Side-chain substitutions in a minibinder against a ubiquitin-like protein

The target was a ubiquitin-like domain-containing protein from jawed vertebrates (Gnathostomata).

Target sequence: MGDIYQIVVIGFRGEKKTVDVATSEDDFNKTTISAFKEKLMVKFPELKGAQFRMMFTDVQLEDTDTFSMRKILNKSTIFLIVRMPGGAAPAHTHTHTHPAG

Starting binder: PLSSEEYYDIFLRILRRIVKRAPRLSDKELRRIFNRIIREIRRLARRIKSPEFDIFAKVMILHARFVYRRLIRKLRARQ

All structures and binding effects described here were computed, not measured in a laboratory.

The first variant combined D9→Q, L15→F and V19→E in the binder's first helix. D9 had formed a salt bridge with target R53, V19 had rested against target D58, and L15 had no stable contact. With these substitutions made, binding was likely to be far poorer. No reliable pose emerged. Removing an acid near an arginine and adding one near an aspartate may both have hurt.

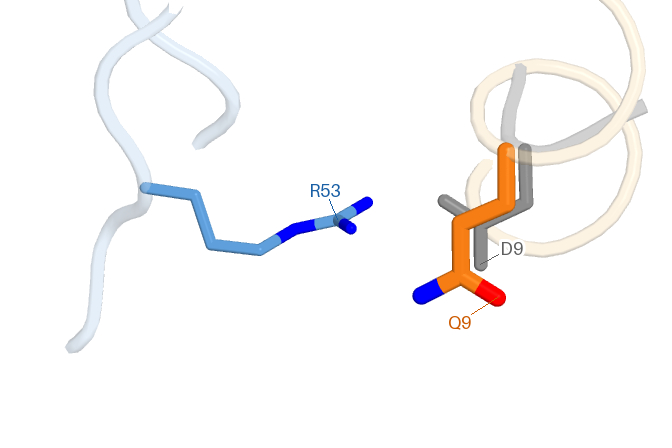
D9→Q overlaid on the parent's pose near target R53, with the old side chain gray, the new one orange and target residues blue. In every panel, a dashed line is a polar contact in that particular model; the text follows the consensus of the predictions, so the two can differ.

Next came L2→V, L12→Q and K58→R. Of these, only L12 had steadily touched the target, at M55. I'd call the set a predicted loser for binding. Q12 still met M55, and R58 reached target G14 and the backbone of R13, but binder R16 lost its hydrogen bond to the target's D58 backbone. A polar glutamine may have suited the methionine less well than leucine.

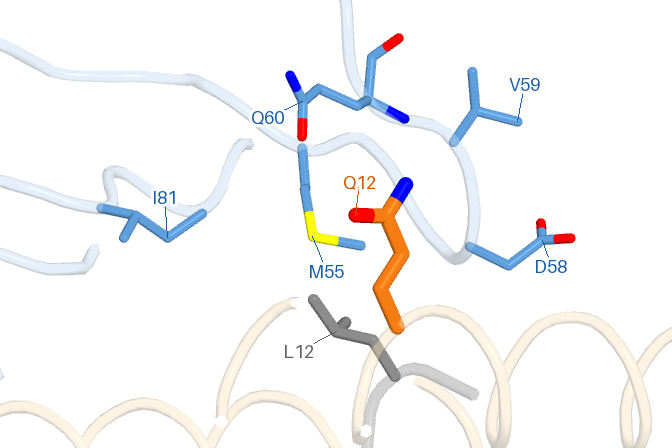
L12→Q with target M55, D58, V59, Q60 and I81.

E5→Q altered a first-helix glutamate that had paired with target R53 and lain against R83. With this substitution, predicted binding weakened. Q5 kept the R83 contact but lost the salt bridge. Since the two side chains are similar in size, charge probably mattered.

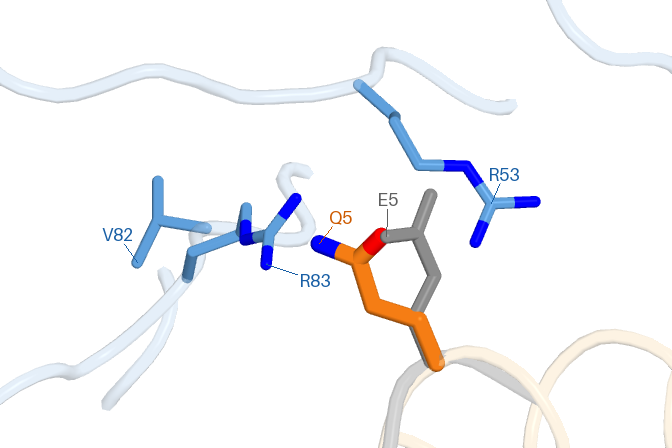
E5→Q near target R53, V82 and R83, with the parent overlaid on the variant's pose.

Another variant joined L2→I, V19→E and F56→M. L2 had been free of the target, V19 had met target D58, and binder F56, in the third helix, had grazed target F12 and I81. This binder greatly underperformed the parent sequence in the prediction. M56 made no stable contact, and E19 sat close to D58, suggesting repulsion between like charges.

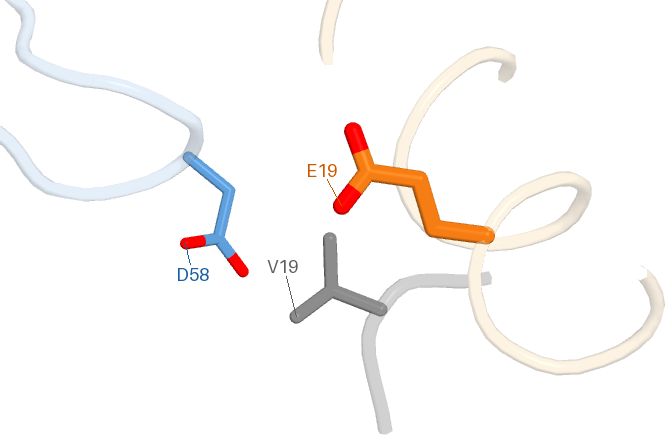
V19→E beside target D58.

L2→W enlarged a loop residue that had no lasting target contact. Compared with the parent sequence, it produced roughly equivalent predicted binding. The tryptophan also stayed clear of the target, which probably explained the tolerance.

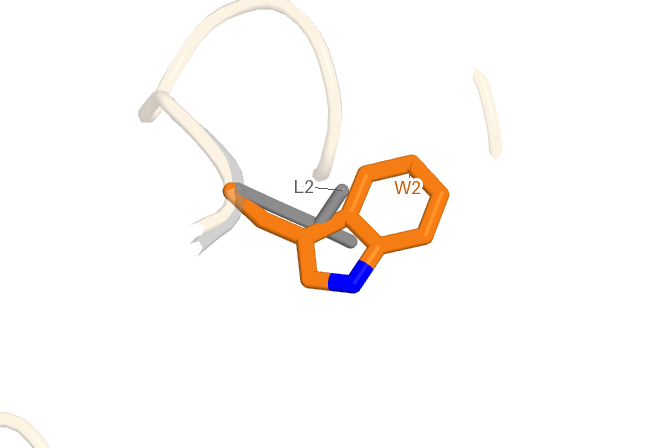
L2→W with the parent overlaid on the variant's pose and no target residue close enough to draw.

I55→F changed a third-helix residue that had leaned on target R13. With it in place, binding was likely to be better, and this variant became the parent sequence. F55 settled against target G11, as did binder V59, while binder E5 gained contact with target I81. Glycine leaves the backbone exposed, which may have offered the flat ring a surface to lie on.

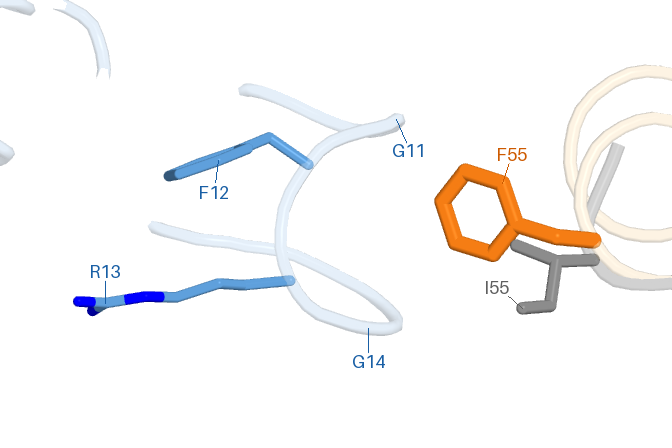
I55→F with target G11, F12, R13 and G14.

E5→M, R16→T and L62→R followed. In the new parent, E5 bridged to target R53 and R83, R16 hydrogen-bonded to the backbone of target D58, and L62 brushed target I10 and F79. I'd call this combination a heavy predicted loser. It yielded no dependable pose, perhaps because it removed polar anchors while putting a charge beside hydrophobic residues.

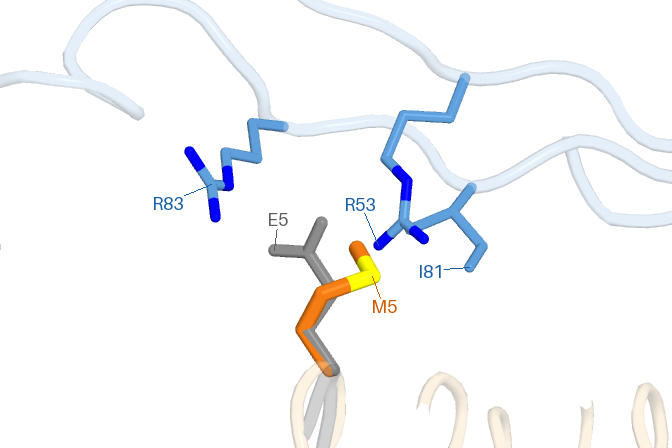
E5→M overlaid on the parent's pose near target R53, I81 and R83.

The next variant carried L12→V, H63→I and V67→A. L12 had touched target M55, and V67 target T57. H63 had contacted target M55 and F79 and hydrogen-bonded to the T57 backbone. With these substitutions, predicted binding weakened sharply, and the complex could not be modelled with confidence. Isoleucine cannot supply histidine's side-chain hydrogen bond, and the smaller neighbors may have left gaps.

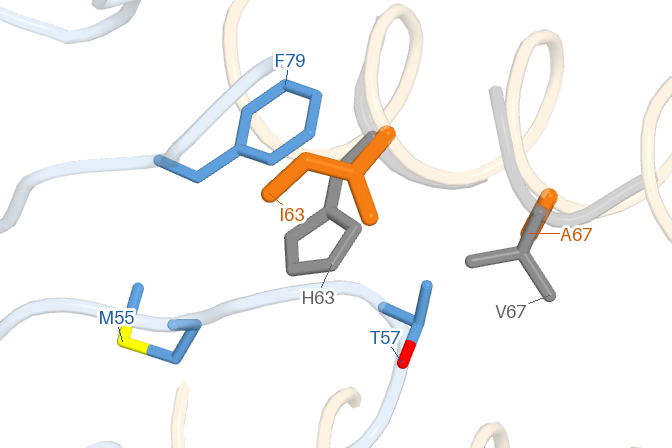
H63→I and V67→A overlaid on the parent's pose near target M55, T57 and F79.

R16→A, V19→A and R70→L replaced residues facing one target loop, the first two at D58 and the last at T57. The modelled binder fell far short of the parent sequence. L70 still met T57, but the alanines scarcely reached D58, and binder E5 lost its bridge to target R53. The short side chains probably gave up too much of the hold on that loop.

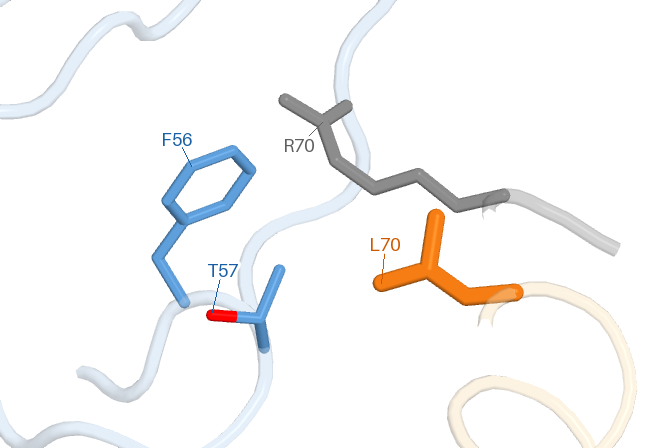
R70→L with target F56 and T57.

R16→I, F56→Y and F66→L came together. R16 had bonded to the target's D58 backbone, binder F56 had touched target I81, and F66 had covered target T57, T77 and F79. Relative to the parent sequence, they produced much looser predicted binding. Y56 hydrogen-bonded to the backbone of target V82, and L66 kept T77 and F79, but I16 only skimmed D58. Losing the arginine's hydrogen bond was one plausible cause.

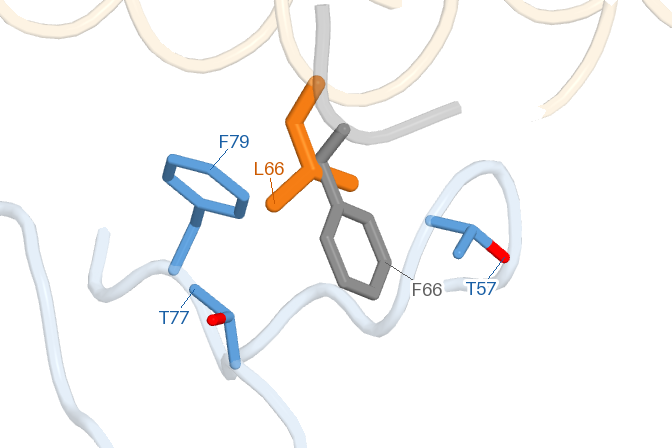
F66→L with target T57, T77 and F79.

R70→K exchanged one positive residue for another in the third helix, against target T57. Once it was made, binding was likely to be poorer. The lysine still touched T57, so the contacts did not explain the decline.

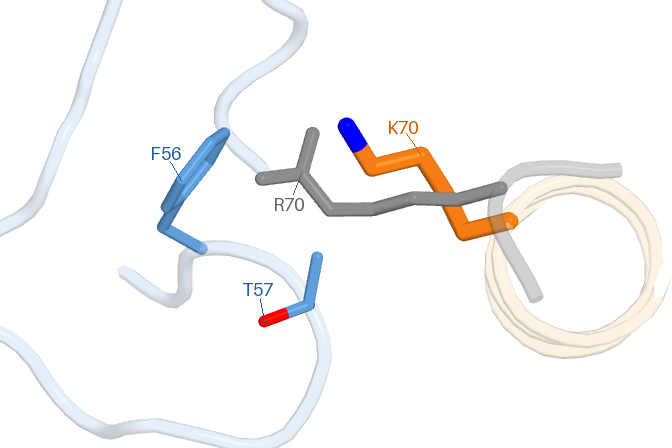
R70→K with target F56 and T57.

K58→R was then tested alone, at a third-helix position with no consistent target contact. I'd call it neutral for predicted binding. The arginine only brushed target G14, apparently too lightly to matter. This hinted that its companions had caused the earlier loss, although the parent had since changed.

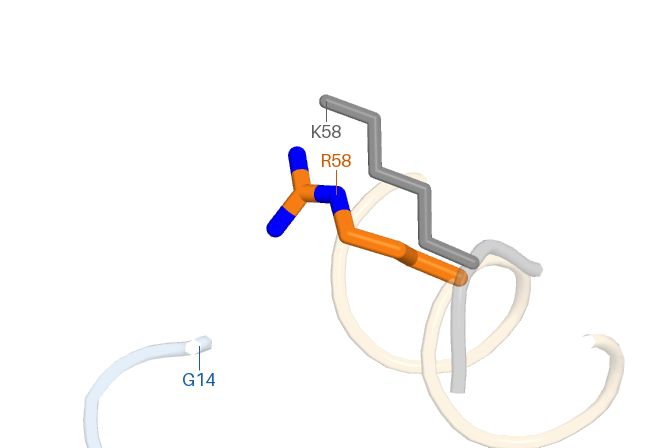
K58→R near target G14.

D9→S, L12→V and L62→I altered the residues that had paired with target R53, touched M55, and grazed I10 and F79, respectively. With these substitutions, computed binding weakened. S9 hydrogen-bonded to R53, V12 met M55 and D58, and I62 rested on F79. However, the D9 salt bridge and binder R16's bond to the D58 backbone were gone, and the new contacts seemingly did not compensate.

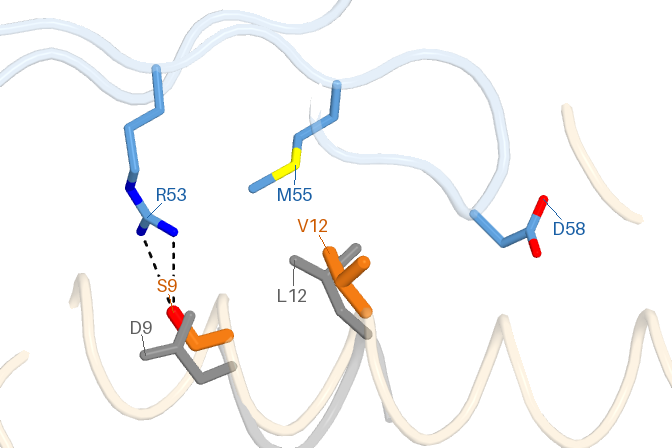
L12→V and D9→S with target R53, M55 and D58.

E5→Q returned in the F55 background, where E5 had bridged to target R53 and R83 and touched I81. The binder bearing it underperformed the parent sequence in the prediction. Q5 retained only a hydrogen bond to R53, further evidence that these arginines favored a charged partner.

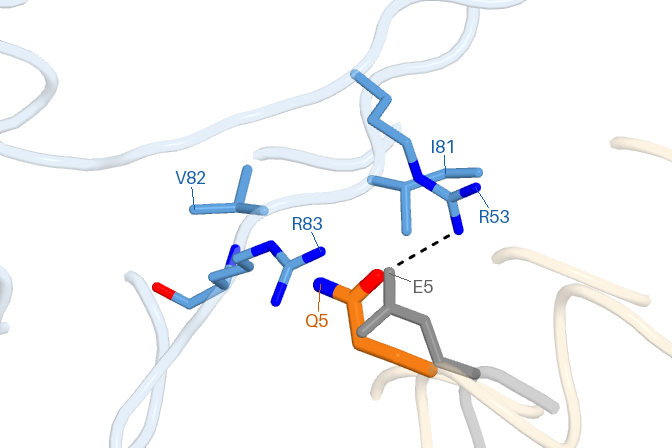
E5→Q with target R53, I81, V82 and R83.

Y8→F, L15→F and L62→N were combined next. Y8, in the first helix, had lain against target M55 and I81. L15 had lightly touched target T57 and D58, and L62 target I10 and F79. Compared with the parent sequence, the set produced far looser predicted binding. Without a trustworthy pose, the cause remained unclear, though crowding at 15 or polarity at 62 was possible.

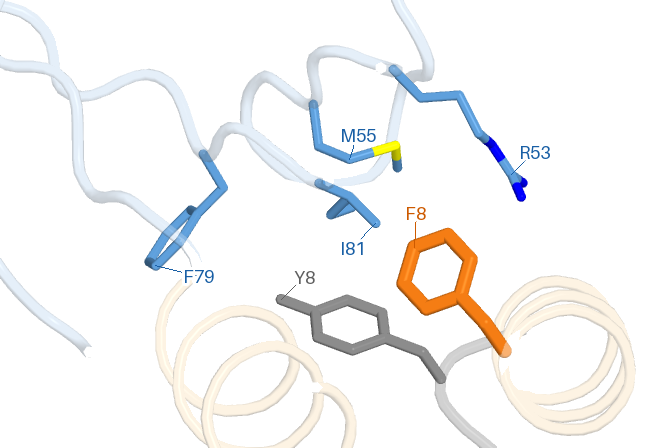
Y8→F overlaid on the parent's pose near target R53, M55, F79 and I81.

E5→W, Y8→V and R16→E replaced the first-helix partners of target R53 and R83, M55 and I81, and D58, respectively. With all three made, binding was likely to be much poorer. The pose shifted. W5 spread over target Q51, R53, I81 and R83 without salt bridges, V8 kept only I81, and E16 hardly reached D58. The added bulk apparently could not replace the lost polar interactions.

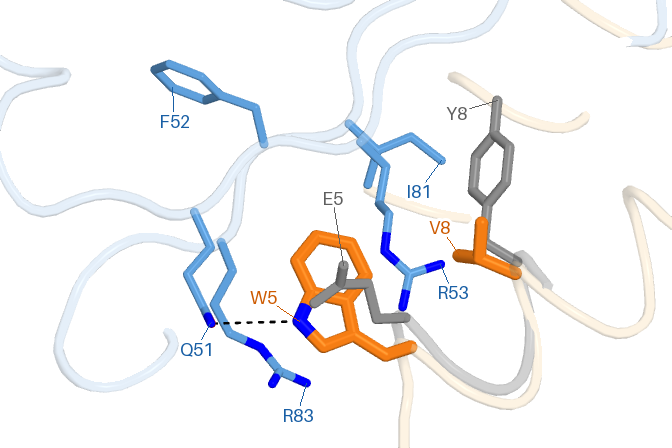
E5→W and Y8→V near target Q51, F52, R53, I81 and R83, with the parent overlaid on the variant's pose.

E5→D shortened the acid that had engaged target R53, R83 and I81 by one carbon. I'd call it a major predicted loser. D5 kept the salt bridges but lost I81, the pose moved, and binder F55 and V59 left target G11. The shorter side chain may have pulled the binder out of position to reach the arginines.

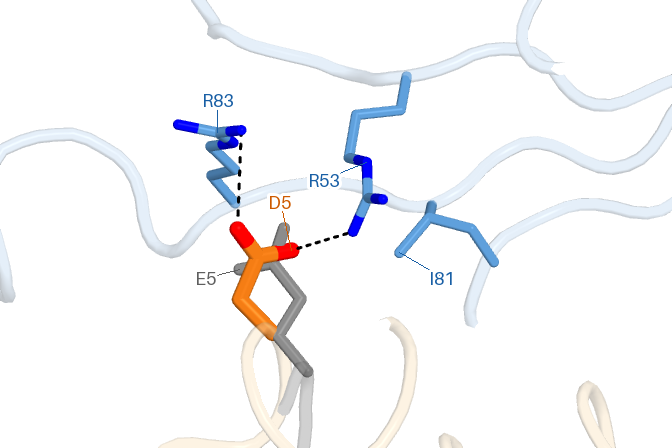
E5→D with target R53, I81 and R83.

V19→I, P51→R and F66→V formed another variant. V19 had touched target D58, P51 in the third helix had no stable contact, and F66 had covered target T57, T77 and F79. With these substitutions, predicted binding improved, and all three entered the parent sequence. I19 stayed on D58, V66 kept T77 and F79, and R51 remained clear of the target. Binder F55 and V59 left target G11, with V59 now meeting F12. The contacts gave no clear explanation, and no substitution could be credited alone.

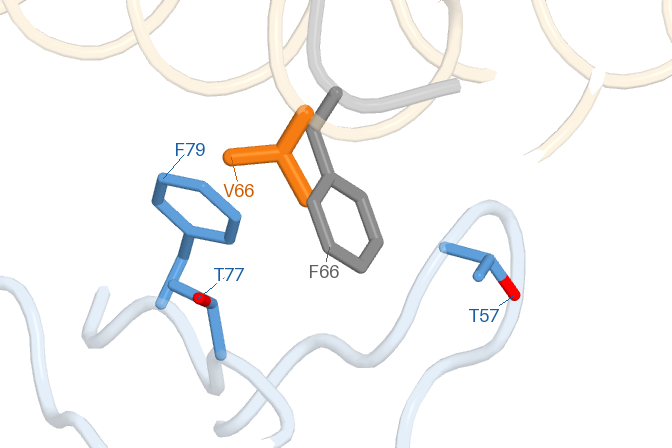
F66→V with target T57, T77 and F79.

R70→E reversed the charge of a residue that still rested on target T57. The binder bearing it was predicted to perform like the parent sequence, and it was not carried forward. E70 had no steady target contact, suggesting that touching T57 from here was dispensable in this background.

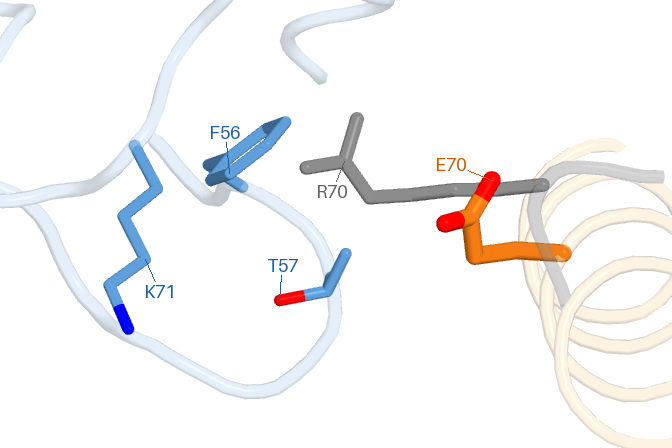
R70→E with target F56, T57 and K71.

The best design carried V19→I, P51→R, I55→F and F66→V. It was predicted to bind far better than the starting binder, with a confidently modelled interface.

Final binder: PLSSEEYYDIFLRILRRIIKRAPRLSDKELRRIFNRIIREIRRLARRIKSREFDFFAKVMILHARVVYRRLIRKLRARQ

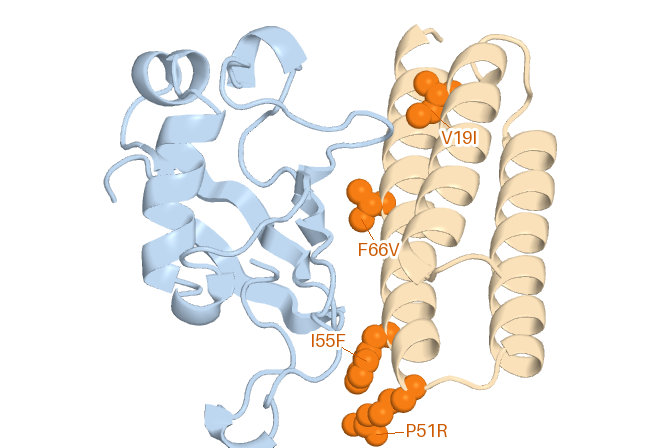
The final complex, with the target pale blue, the binder pale orange and side chains that differ from the start shown as orange spheres.

The predictions favored a binder that met the target's arginines with acids. The clearest case was glutamate at binder position 5, facing R53 and R83, where both charge and length appeared to matter. Binder D9 also paired with R53, and R16 hydrogen-bonded to the target's D58 backbone. Variants replacing either fared worse, though always alongside other substitutions.

Elsewhere, the predictions favored mostly hydrophobic contact, with binder Y8 on target I81, L12 on M55, I19 on D58, V66 on T77 and F79, and V67 on T57. Binder H63 touched F79 while bonding to the T57 backbone. Phenylalanine beat isoleucine at 55, beside the target's G11 to G14 stretch, which binder V59 and L62 also contacted. Positions 2 and 58 tolerated the single substitutions tried, while 70 gave mixed results. The models argued against a neutral or shorter residue at 5 and, less directly, against acids facing target D58 or polar residues at 12 and 62.